# Reading a Nanobody Interface Edit by Edit: A SAM Domain Target

The target is a SAM domain-containing protein from Bdelloidea, and the binder is a nanobody whose residues are numbered sequentially along the chain.

Target sequence: MLTNQPNGSSRTPPESAPSTPSSSESCSESGKDLIKQLTVDDVKNWVGQTRFHDLAETWYQYNVNGKELLEISKTGHLTNGTLILSGYELVQFQVILNRFGFELELE

Starting nanobody: EVQLVESGGGVVQPGGSLRLSCVASRITIKNNLMAWYRQTPGNQRDWLATIFASGVAFYADSVKGRFTVSRDNAKNTVYLQMNSLRPEDTALYYCRDDTHGYWGQGTLVTVSS

Modelled complex:
Amino acid sequence: MLTNQPNGSSRTPPESAPSTPSSSESCSESGKDLIKQLTVDDVKNWVGQTRFHDLAETWYQYNVNGKELLEISKTGHLTNGTLILSGYELVQFQVILNRFGFELELE
Amino acid sequence: EVQLVESGGGVVQPGGSLRLSCVASRITIKNNLMAWYRQTPGNQRDWLATIFASGVAFYADSVKGRFTVSRDNAKNTVYLQMNSLRPEDTALYYCRDDTHGYWGQGTLVTVSS
């Protein structure tokens, strides 16, 4: 008899299910939210097209996904503290990320 | 030989829509980073959009909100849906496999009244 059925409470409708967006990301998702969705394979492929291509295999072995990529862009480190980029290289990496509309200054 | 073949270009009025297709042959693109570029005479090719194997997509500011890139890996095809077209979108549009550096030959889009 688990009877907490107050029908009057406005409950969250099921229509808020996650698959309501019109095609094609018409919602204004920030660039950081998008980069966090990148997989390790995505990051490897992307880095391989940049001047940082020599790091692509190493970053793959470190399991650098979009969340780690974003951390590197902010601090030059992985979340575990490993130094990856610093100084000029970090600035150049940030420039490349801005090409995709990333909002690097907000974190 | 590897080919990327763009299609779907044409003449359209301002405010109109077009959908471009890029079909790859002799290479499977499902795991590849794919992109769209455009070029007007006398200028460099401008990056427009990139779509990752995961389906995550990024856009240049000039087209964000109007253009949508998508992929259909079963058809080995990438699409560019272009809405709210403007005369300044008139250009030759190229598909590129950024993972391997292959370019298509381009499809012309003309936006004029």
């Amino acid at each position: 008899m688990l009877t907490n059925q107050p029908n009057g409470s406005s409950r969250t409708p099921p229509e808020s299910a996650p698959s309501t967006p019109s095609s094609s990301e018409s919602c204004s998702e920030s660039g950081k939210d998008l980069i966090k969705q990148l997989t390790v394979d995505d990051v490897k492929n992307w880095v391989g097209q940049t001047r940082f291509h020599d790091l692509a295999e190493t970053w793959y072995q470190y399991n650098v996904n979009g969340k780690e990529l974003l951390e590197i862009s902010k601090t030059g480190h992985l979340t575990n503290g490993t130094l990856i980029l610093s100084g000029y290289e970090l600035v150049q990496f940030q420039v490349i990320l801005n090409r995709f509309g990333f909002e690097l200054e907000l974190e | 030989e590897v080919q990327l073949v763009e299609s779907g270009g044409g003449v359209v009025q301002p405010g109109g829509s077009l959908r471009l297709s890029c079909v790859a042959s002799r290479i499977t693109i499902k795991n590849n980073l794919m992109a769209w570029y455009r070029q007007t005479p006398g200028n460099q090719r401008d990056w427009l959009a990139t779509i990752f194997a995961s389906g995550v997509a990024f856009y240049a500011d000039s087209v964000k909100g109007r253009f949508t890139v998508s992929r259909d890996n079963a058809k080995n095809t990438v699409y560019l849906q272009m809405n709210s077209l403007r005369p300044e979108d008139t250009a030759l549009y190229y598909c590129r496999d950024d993972t391997h550096g292959y370019w298509g030959q381009g499809t012309l889009v003309t936006v004029s009244s």

Structures and binding effects in this document are computed, not measured in the laboratory.

## CDR2 and CDR1 against the target's helices

Our model estimates that T50Y greatly diminishes binding. T50 sits in CDR2, where it rests against the target's F100. With tyrosine there, the model no longer settles on a placement for the binder, so there are no new contacts to read. A likely reason is size: tyrosine is much bulkier than threonine, and the space beside F100 may not admit it. The starting design remains the incumbent.

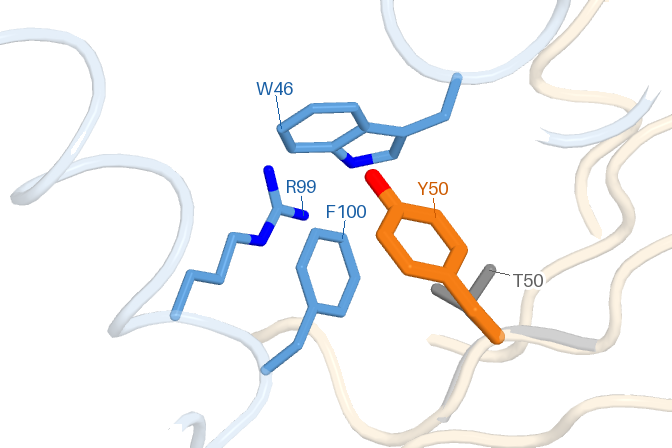
Close-up of T50Y laid onto the earlier design's pose, with the old side chain in gray, the new one in orange, and target residues W46, R99 and F100 in blue. Each close-up shows one of several predicted models, with close polar atoms joined by dashes; only those that persist from model to model count as bonds in the text.

So here's the deal with the L33D variant: it is predicted to bind the target far worse. L33 is a CDR1 residue that only grazes the target's N45, W46 and Q49. Aspartate leaves the model without a dependable arrangement of the two proteins. The light contacts suggest that L33 matters more than its touch implies, perhaps because a negative charge is poorly suited to a spot beside the aromatic W46. The incumbent is unchanged.

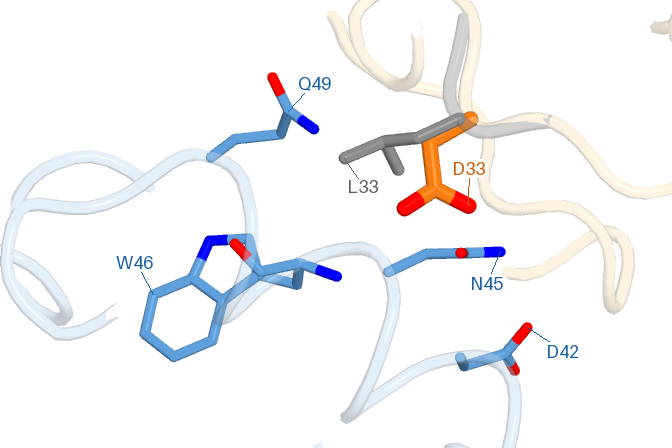
Close-up of L33D laid onto the earlier design's pose, with target residues D42, N45, W46 and Q49.

## The CDR3 tip and the CDR2 aromatic

Predicted binding to the target under D98T is greatly improved. In CDR3, D98 makes a backbone hydrogen bond to the target's Q49; T98 instead packs against Q49 with its side chain. The binder also shifts, and its framework residue W47 now packs on the target's G101 and F102. One plausible reason is that the edit removes a negative charge from a region where the target has acidic residues of its own. D98T is carried forward, and the new incumbent has T98.

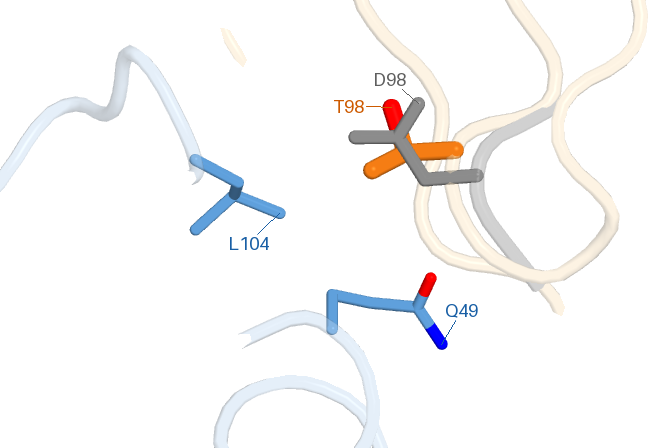
Close-up of D98T, with target residues Q49 and L104.

Our model estimates that F52W and A57G, made together, greatly diminish binding. Both lie in CDR2. In the incumbent, F52 packs among the target's L38, D42, W46 and F100, while A57 lightly touches L34. The mutant yields no reliable placement. Tryptophan may be too large for the space phenylalanine fills, but glycine could also loosen the loop, and this mutant cannot separate the two. Neither edit is kept.

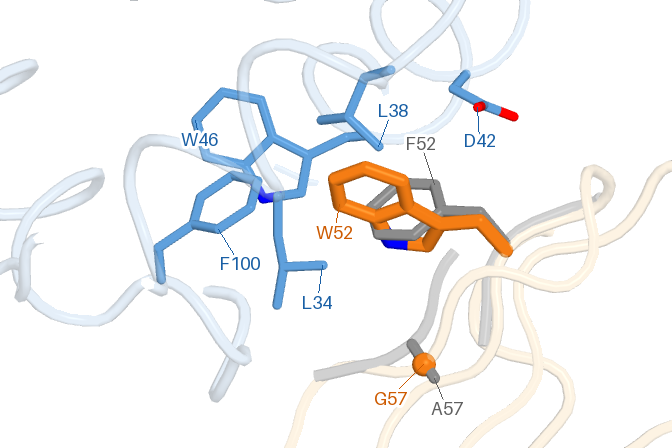
Close-up of F52W and A57G laid onto the earlier design's pose, with target residues L34, L38, D42, W46 and F100.

So here's the deal with the T98W variant: it is predicted to bind the target worse, though not drastically so. T98 packs on the target's Q49; W98 packs on Q49 and on W46 too, and the binder shifts as a whole. More contact at one residue therefore doesn't mean a better interface. Tryptophan's bulk may push the rest of the binder out of a favorable position. T98 stays in the incumbent.

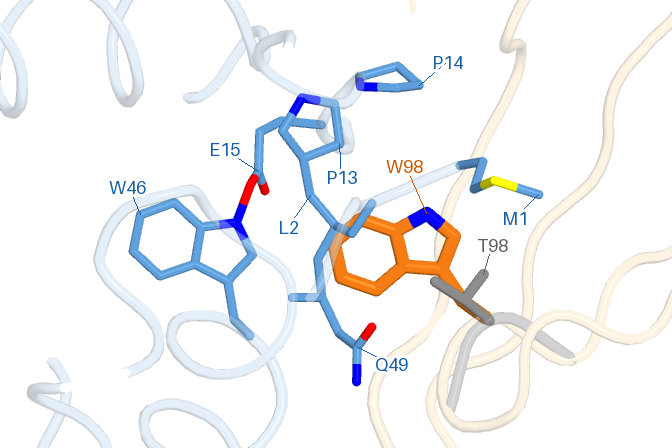
Close-up of T98W with the old binder laid onto the new pose, showing target residues that include W46 and Q49.

## CDR1, CDR2 and the base of CDR3

Predicted binding to the target under L33K and S54P together is severely impaired. L33, in CDR1, lightly touches the target's N45, W46, Q49 and L104. S54, in CDR2, hydrogen-bonds to the target's D42. The model finds no settled arrangement for the double mutant. Proline has no hydroxyl with which to replace serine's hydrogen bond, and lysine puts a charge where a greasy side chain was. Either change could be responsible, and the incumbent keeps L33 and S54.

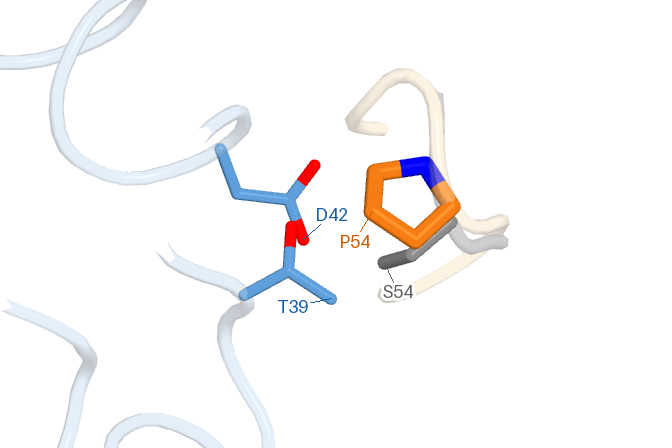
Close-up of S54P laid onto the earlier design's pose, with target residues T39 and D42.

Our model estimates that F58N greatly diminishes binding. F58, near the end of CDR2, packs against the target's L34, I35 and F100, a thoroughly hydrophobic group. Asparagine leaves the binder without a trustworthy placement. It is smaller and polar, so it probably cannot replace the greasy contact that phenylalanine provides. The edit is dropped.

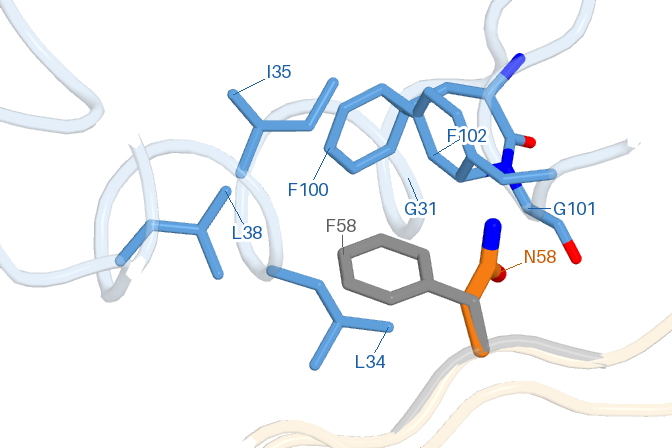
Close-up of F58N laid onto the earlier design's pose, with target residues including L34, I35, L38, F100 and F102.

So here's the deal with the A57L and F58L variant: it is predicted to bind the target far worse. A57 only brushes the target's L34, whereas F58 packs on L34, I35 and F100. Again no consistent placement emerges. The double edit adds bulk at 57 while trimming an aromatic at 58, and either could upset the fit. The incumbent retains A57 and F58.

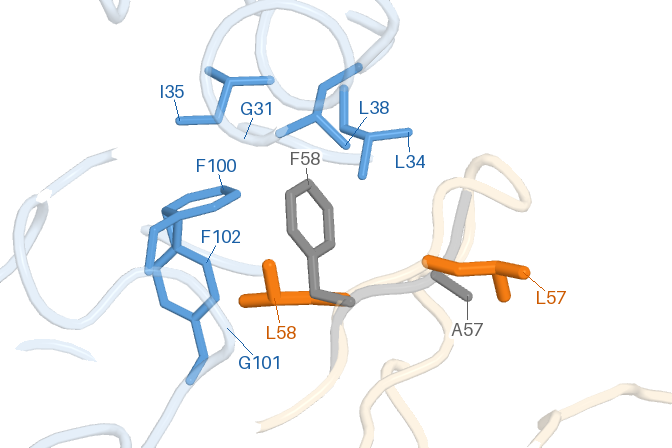
Close-up of A57L and F58L laid onto the earlier design's pose, with target residues including L34, I35, L38, F100 and F102.

Predicted binding to the target under R96F is severely impaired. R96 lies in CDR3 and packs on the target's L106. Phenylalanine might seem a natural partner for a leucine, yet the model cannot place the mutant with any certainty. That single contact does not explain the loss; the missing positive charge may matter, but nothing here shows how. R96 stays.

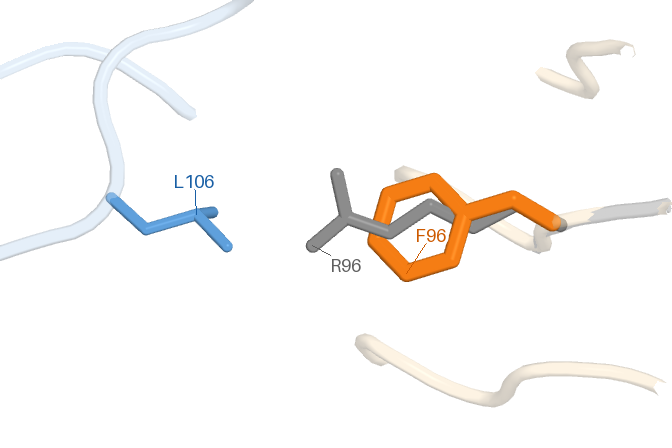
Close-up of R96F laid onto the earlier design's pose, with target residue L106.

Our model estimates that S54A greatly diminishes binding. This edit isolates position 54 in CDR2, where the serine hydrogen-bonds to the target's D42. Alanine is close to serine in size but has no hydroxyl, and the binder loses its defined placement. The simplest inference is that the hydrogen bond to D42 matters a good deal. The incumbent keeps S54.

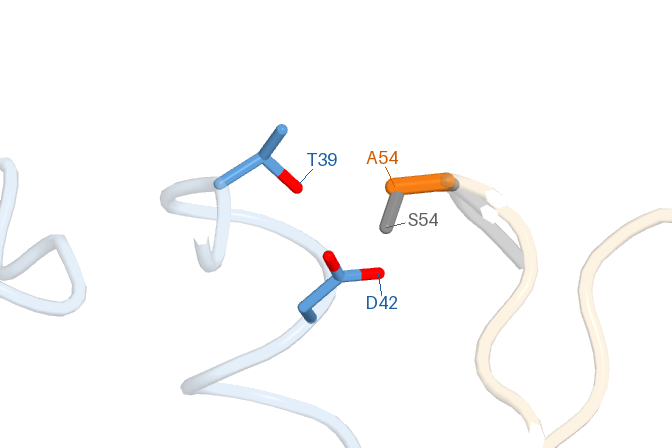
Close-up of S54A laid onto the earlier design's pose, with target residues T39 and D42.

## CDR3 beside the CDR2 core

So here's the deal with the T99L variant: it is predicted to bind the target about the same. T99, in CDR3, makes a backbone hydrogen bond to the target's Q49, while L99 merely grazes that residue. The binder shifts: T98 no longer packs on Q49, but L33 now packs on the target's N45, W46 and L104. The gains and losses may roughly cancel. With no clear advantage, the edit is not carried forward.

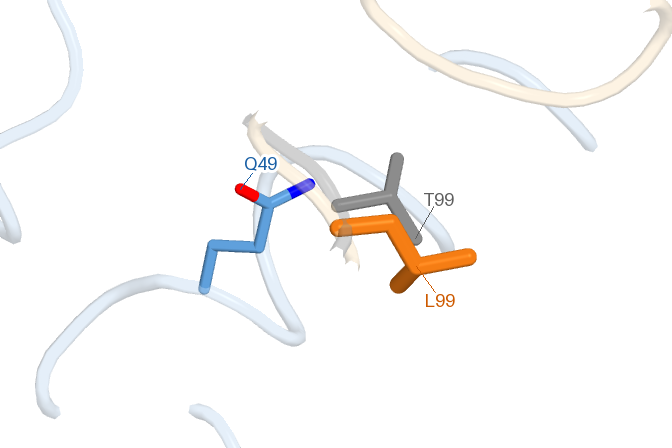
Close-up of T99L with the old binder laid onto the new pose, showing target residue Q49.

Predicted binding to the target under V56M is severely impaired. V56 sits in CDR2 and packs on the target's L34, Q37 and L38. Methionine is also hydrophobic, but the model can no longer place the binder convincingly. Since the greasy character is kept, the longer side chain is the likelier problem. V56 remains.

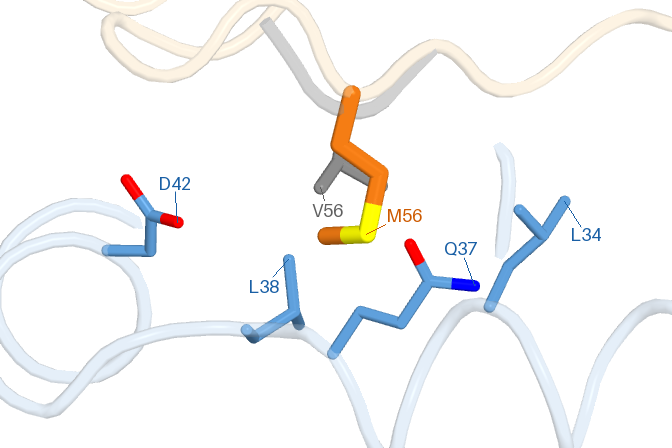
Close-up of V56M laid onto the earlier design's pose, with target residues L34, Q37, L38 and D42.

Our model estimates that A53H and T99G, made together, greatly diminish binding. A53, in CDR2, lightly touches the target's D42; T99, in CDR3, holds Q49 through a backbone hydrogen bond. The mutant has no stable predicted arrangement. Histidine adds bulk and glycine adds backbone flexibility, so either might disturb the interface, and the blame cannot be assigned. Both edits are left out.

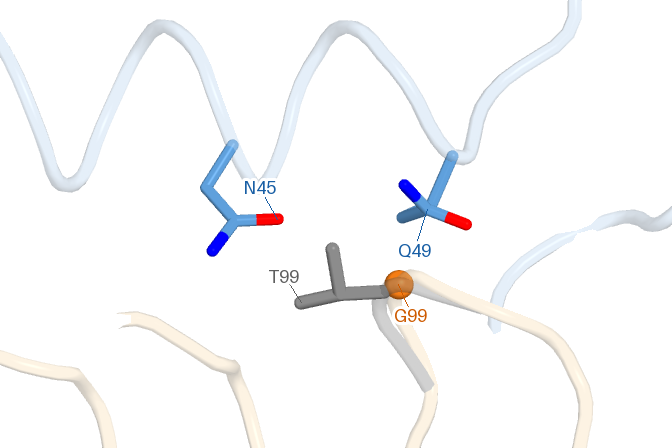
Close-up of T99G laid onto the earlier design's pose, with target residues N45 and Q49.

So here's the deal with the F58L variant: it is predicted to bind the target far worse. Here the CDR2 edit stands alone, with A57 untouched. F58 packs on the target's L34, I35 and F100, and leucine, though hydrophobic, leaves the placement unresolved. Greasiness alone thus seems insufficient; the size or flat aromatic ring of phenylalanine probably counts as well. F58 stays in the incumbent.

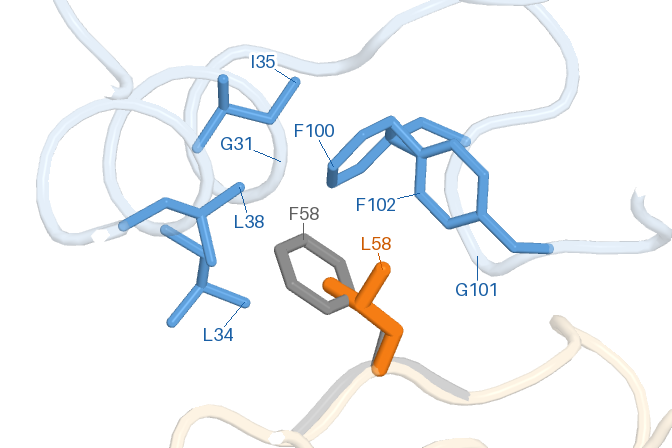
Close-up of F58L laid onto the earlier design's pose, with target residues including L34, I35, L38, F100 and F102.

Predicted binding to the target under A53H and F58T together is severely impaired. A53 lightly touches the target's D42, and F58 packs on L34, I35 and F100. No firm placement results. Threonine is small and partly polar, a weak substitute for an aromatic ring among hydrophobic residues, but the effect of histidine is still not isolated. The incumbent is unchanged.

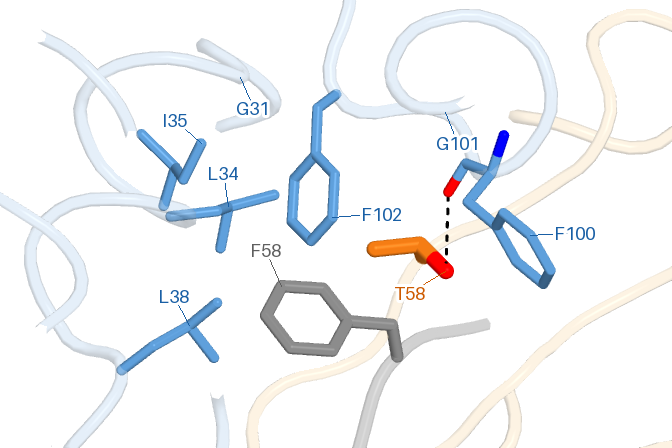
Close-up of F58T, with target residues including L34, I35, L38, F100 and F102.

Our model estimates that V56S greatly diminishes binding. V56 fills its place against the target's L34, Q37 and L38 with a compact hydrophobic side chain. Serine is small but polar, and the binder again lacks a clear placement. Serine probably gives up the greasy contact with the two leucines. The edit is not adopted.

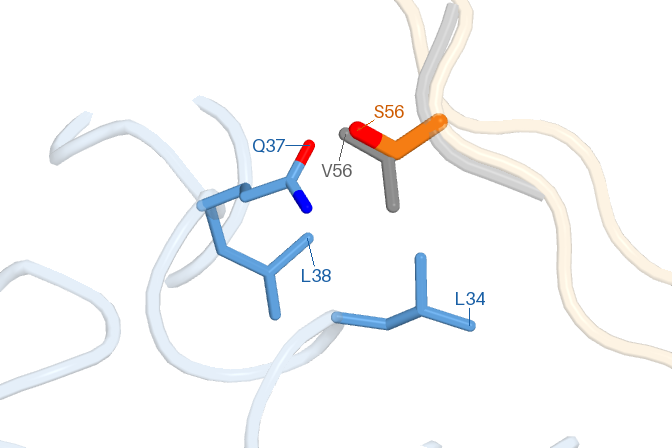
Close-up of V56S laid onto the earlier design's pose, with target residues L34, Q37 and L38.

## CDR1 and its neighbors

So here's the deal with the L33M variant: it is predicted to bind the target better. L33, in CDR1, only skims the target's N45, W46, Q49 and L104, whereas M33 packs firmly on W46. The binder shifts, and T98 gives up its packing on Q49. Methionine's longer, flexible hydrophobic side chain probably suits the broad aromatic face of W46. L33M is carried forward, so the incumbent now has M33 and T98.

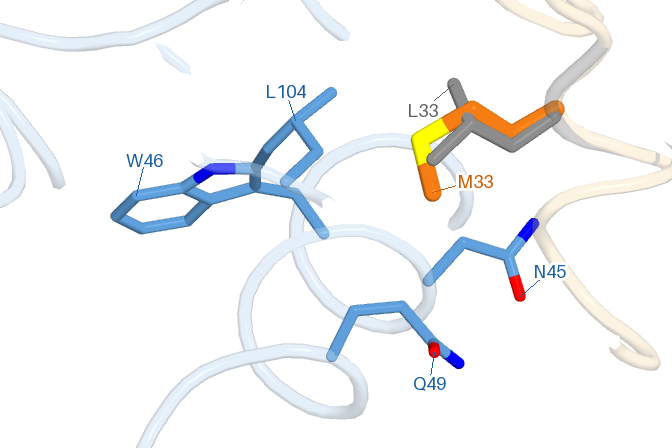
Close-up of L33M with the old binder laid onto the new pose, showing target residues N45, W46, Q49 and L104.

Predicted binding to the target under N32D and G55N together is improved. N32, in CDR1, has no lasting contact with the target, and D32 gains only a light touch on N45. In CDR2, position 55 has no steady contact before or after. The binder moves somewhat, but these contacts are too thin to explain the gain or to divide the credit. Both edits are carried forward, joining M33 and T98.

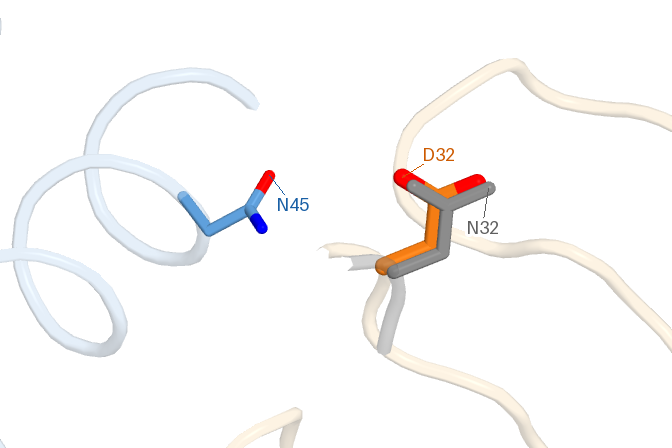
Close-up of N32D, with target residue N45.

Our model estimates that T98E and T99F, made together, greatly diminish binding. In CDR3, T98 packs on the target's L104, while T99 packs on N45 and makes a backbone hydrogen bond to Q49. In the mutant, E98 makes a backbone hydrogen bond to Q49, but F99 only grazes N45 and Q49. The binder shifts, M33 loses its packing on N45, and S54 loses its backbone hydrogen bond to D42. The binder's K64 gains a salt bridge with the target's E103, yet the binder's D61 now sits near that same acidic residue. The new negative charge at 98 may contribute, though the pair cannot be untangled. Neither edit is kept.

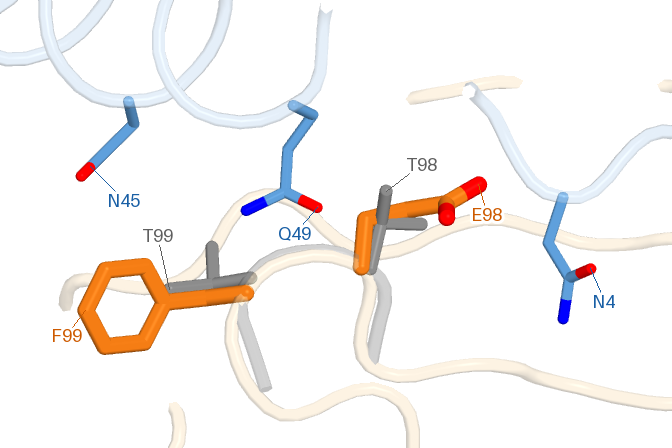
Close-up of T98E and T99F with the old binder laid onto the new pose, showing target residues N4, N45 and Q49.

The best design is therefore the incumbent with N32D, L33M, G55N and D98T, and it is predicted to bind far better than the starting nanobody.

Final nanobody: EVQLVESGGGVVQPGGSLRLSCVASRITIKNDMMAWYRQTPGNQRDWLATIFASNVAFYADSVKGRFTVSRDNAKNTVYLQMNSLRPEDTALYYCRDTTHGYWGQGTLVTVSS

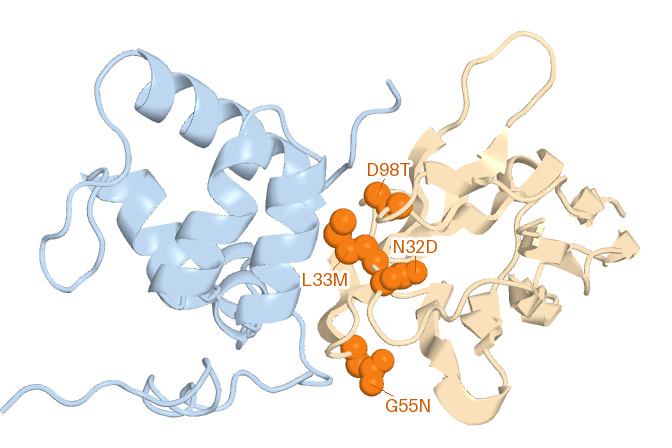
The whole final complex, with the target in pale blue, the binder in pale orange, and the side chains that differ from the start as orange spheres.

## What this target wants from a binder

The predictions favor a hydrophobic CDR2 core. Position 58 wants phenylalanine against the target's L34 and I35: asparagine and leucine each fail alone, and threonine fails alongside A53H. Position 56 wants something compact and greasy, since both methionine and serine fail. F52 packs on L38, D42, W46 and F100 and is best kept, though tryptophan was tried only with A57G. At position 50, avoid tyrosine's bulk.

Among these greasy contacts, position 54 needs serine's hydrogen bond to the target's D42; losing the hydroxyl alone is predicted to be costly. In CDR1, position 33 favors a flexible hydrophobic side chain against W46. Aspartate fails there, while lysine was tested only beside S54P.

In CDR3, position 98 favors small, uncharged threonine over aspartate or bulky tryptophan; glutamate also fares badly, but only in company with T99F. Position 99 tolerates leucine, while glycine and phenylalanine remain unresolved because each came with another edit. R96 is best left alone, for reasons the contacts do not reveal. N32D and G55N help as a pair, with their separate shares unknown.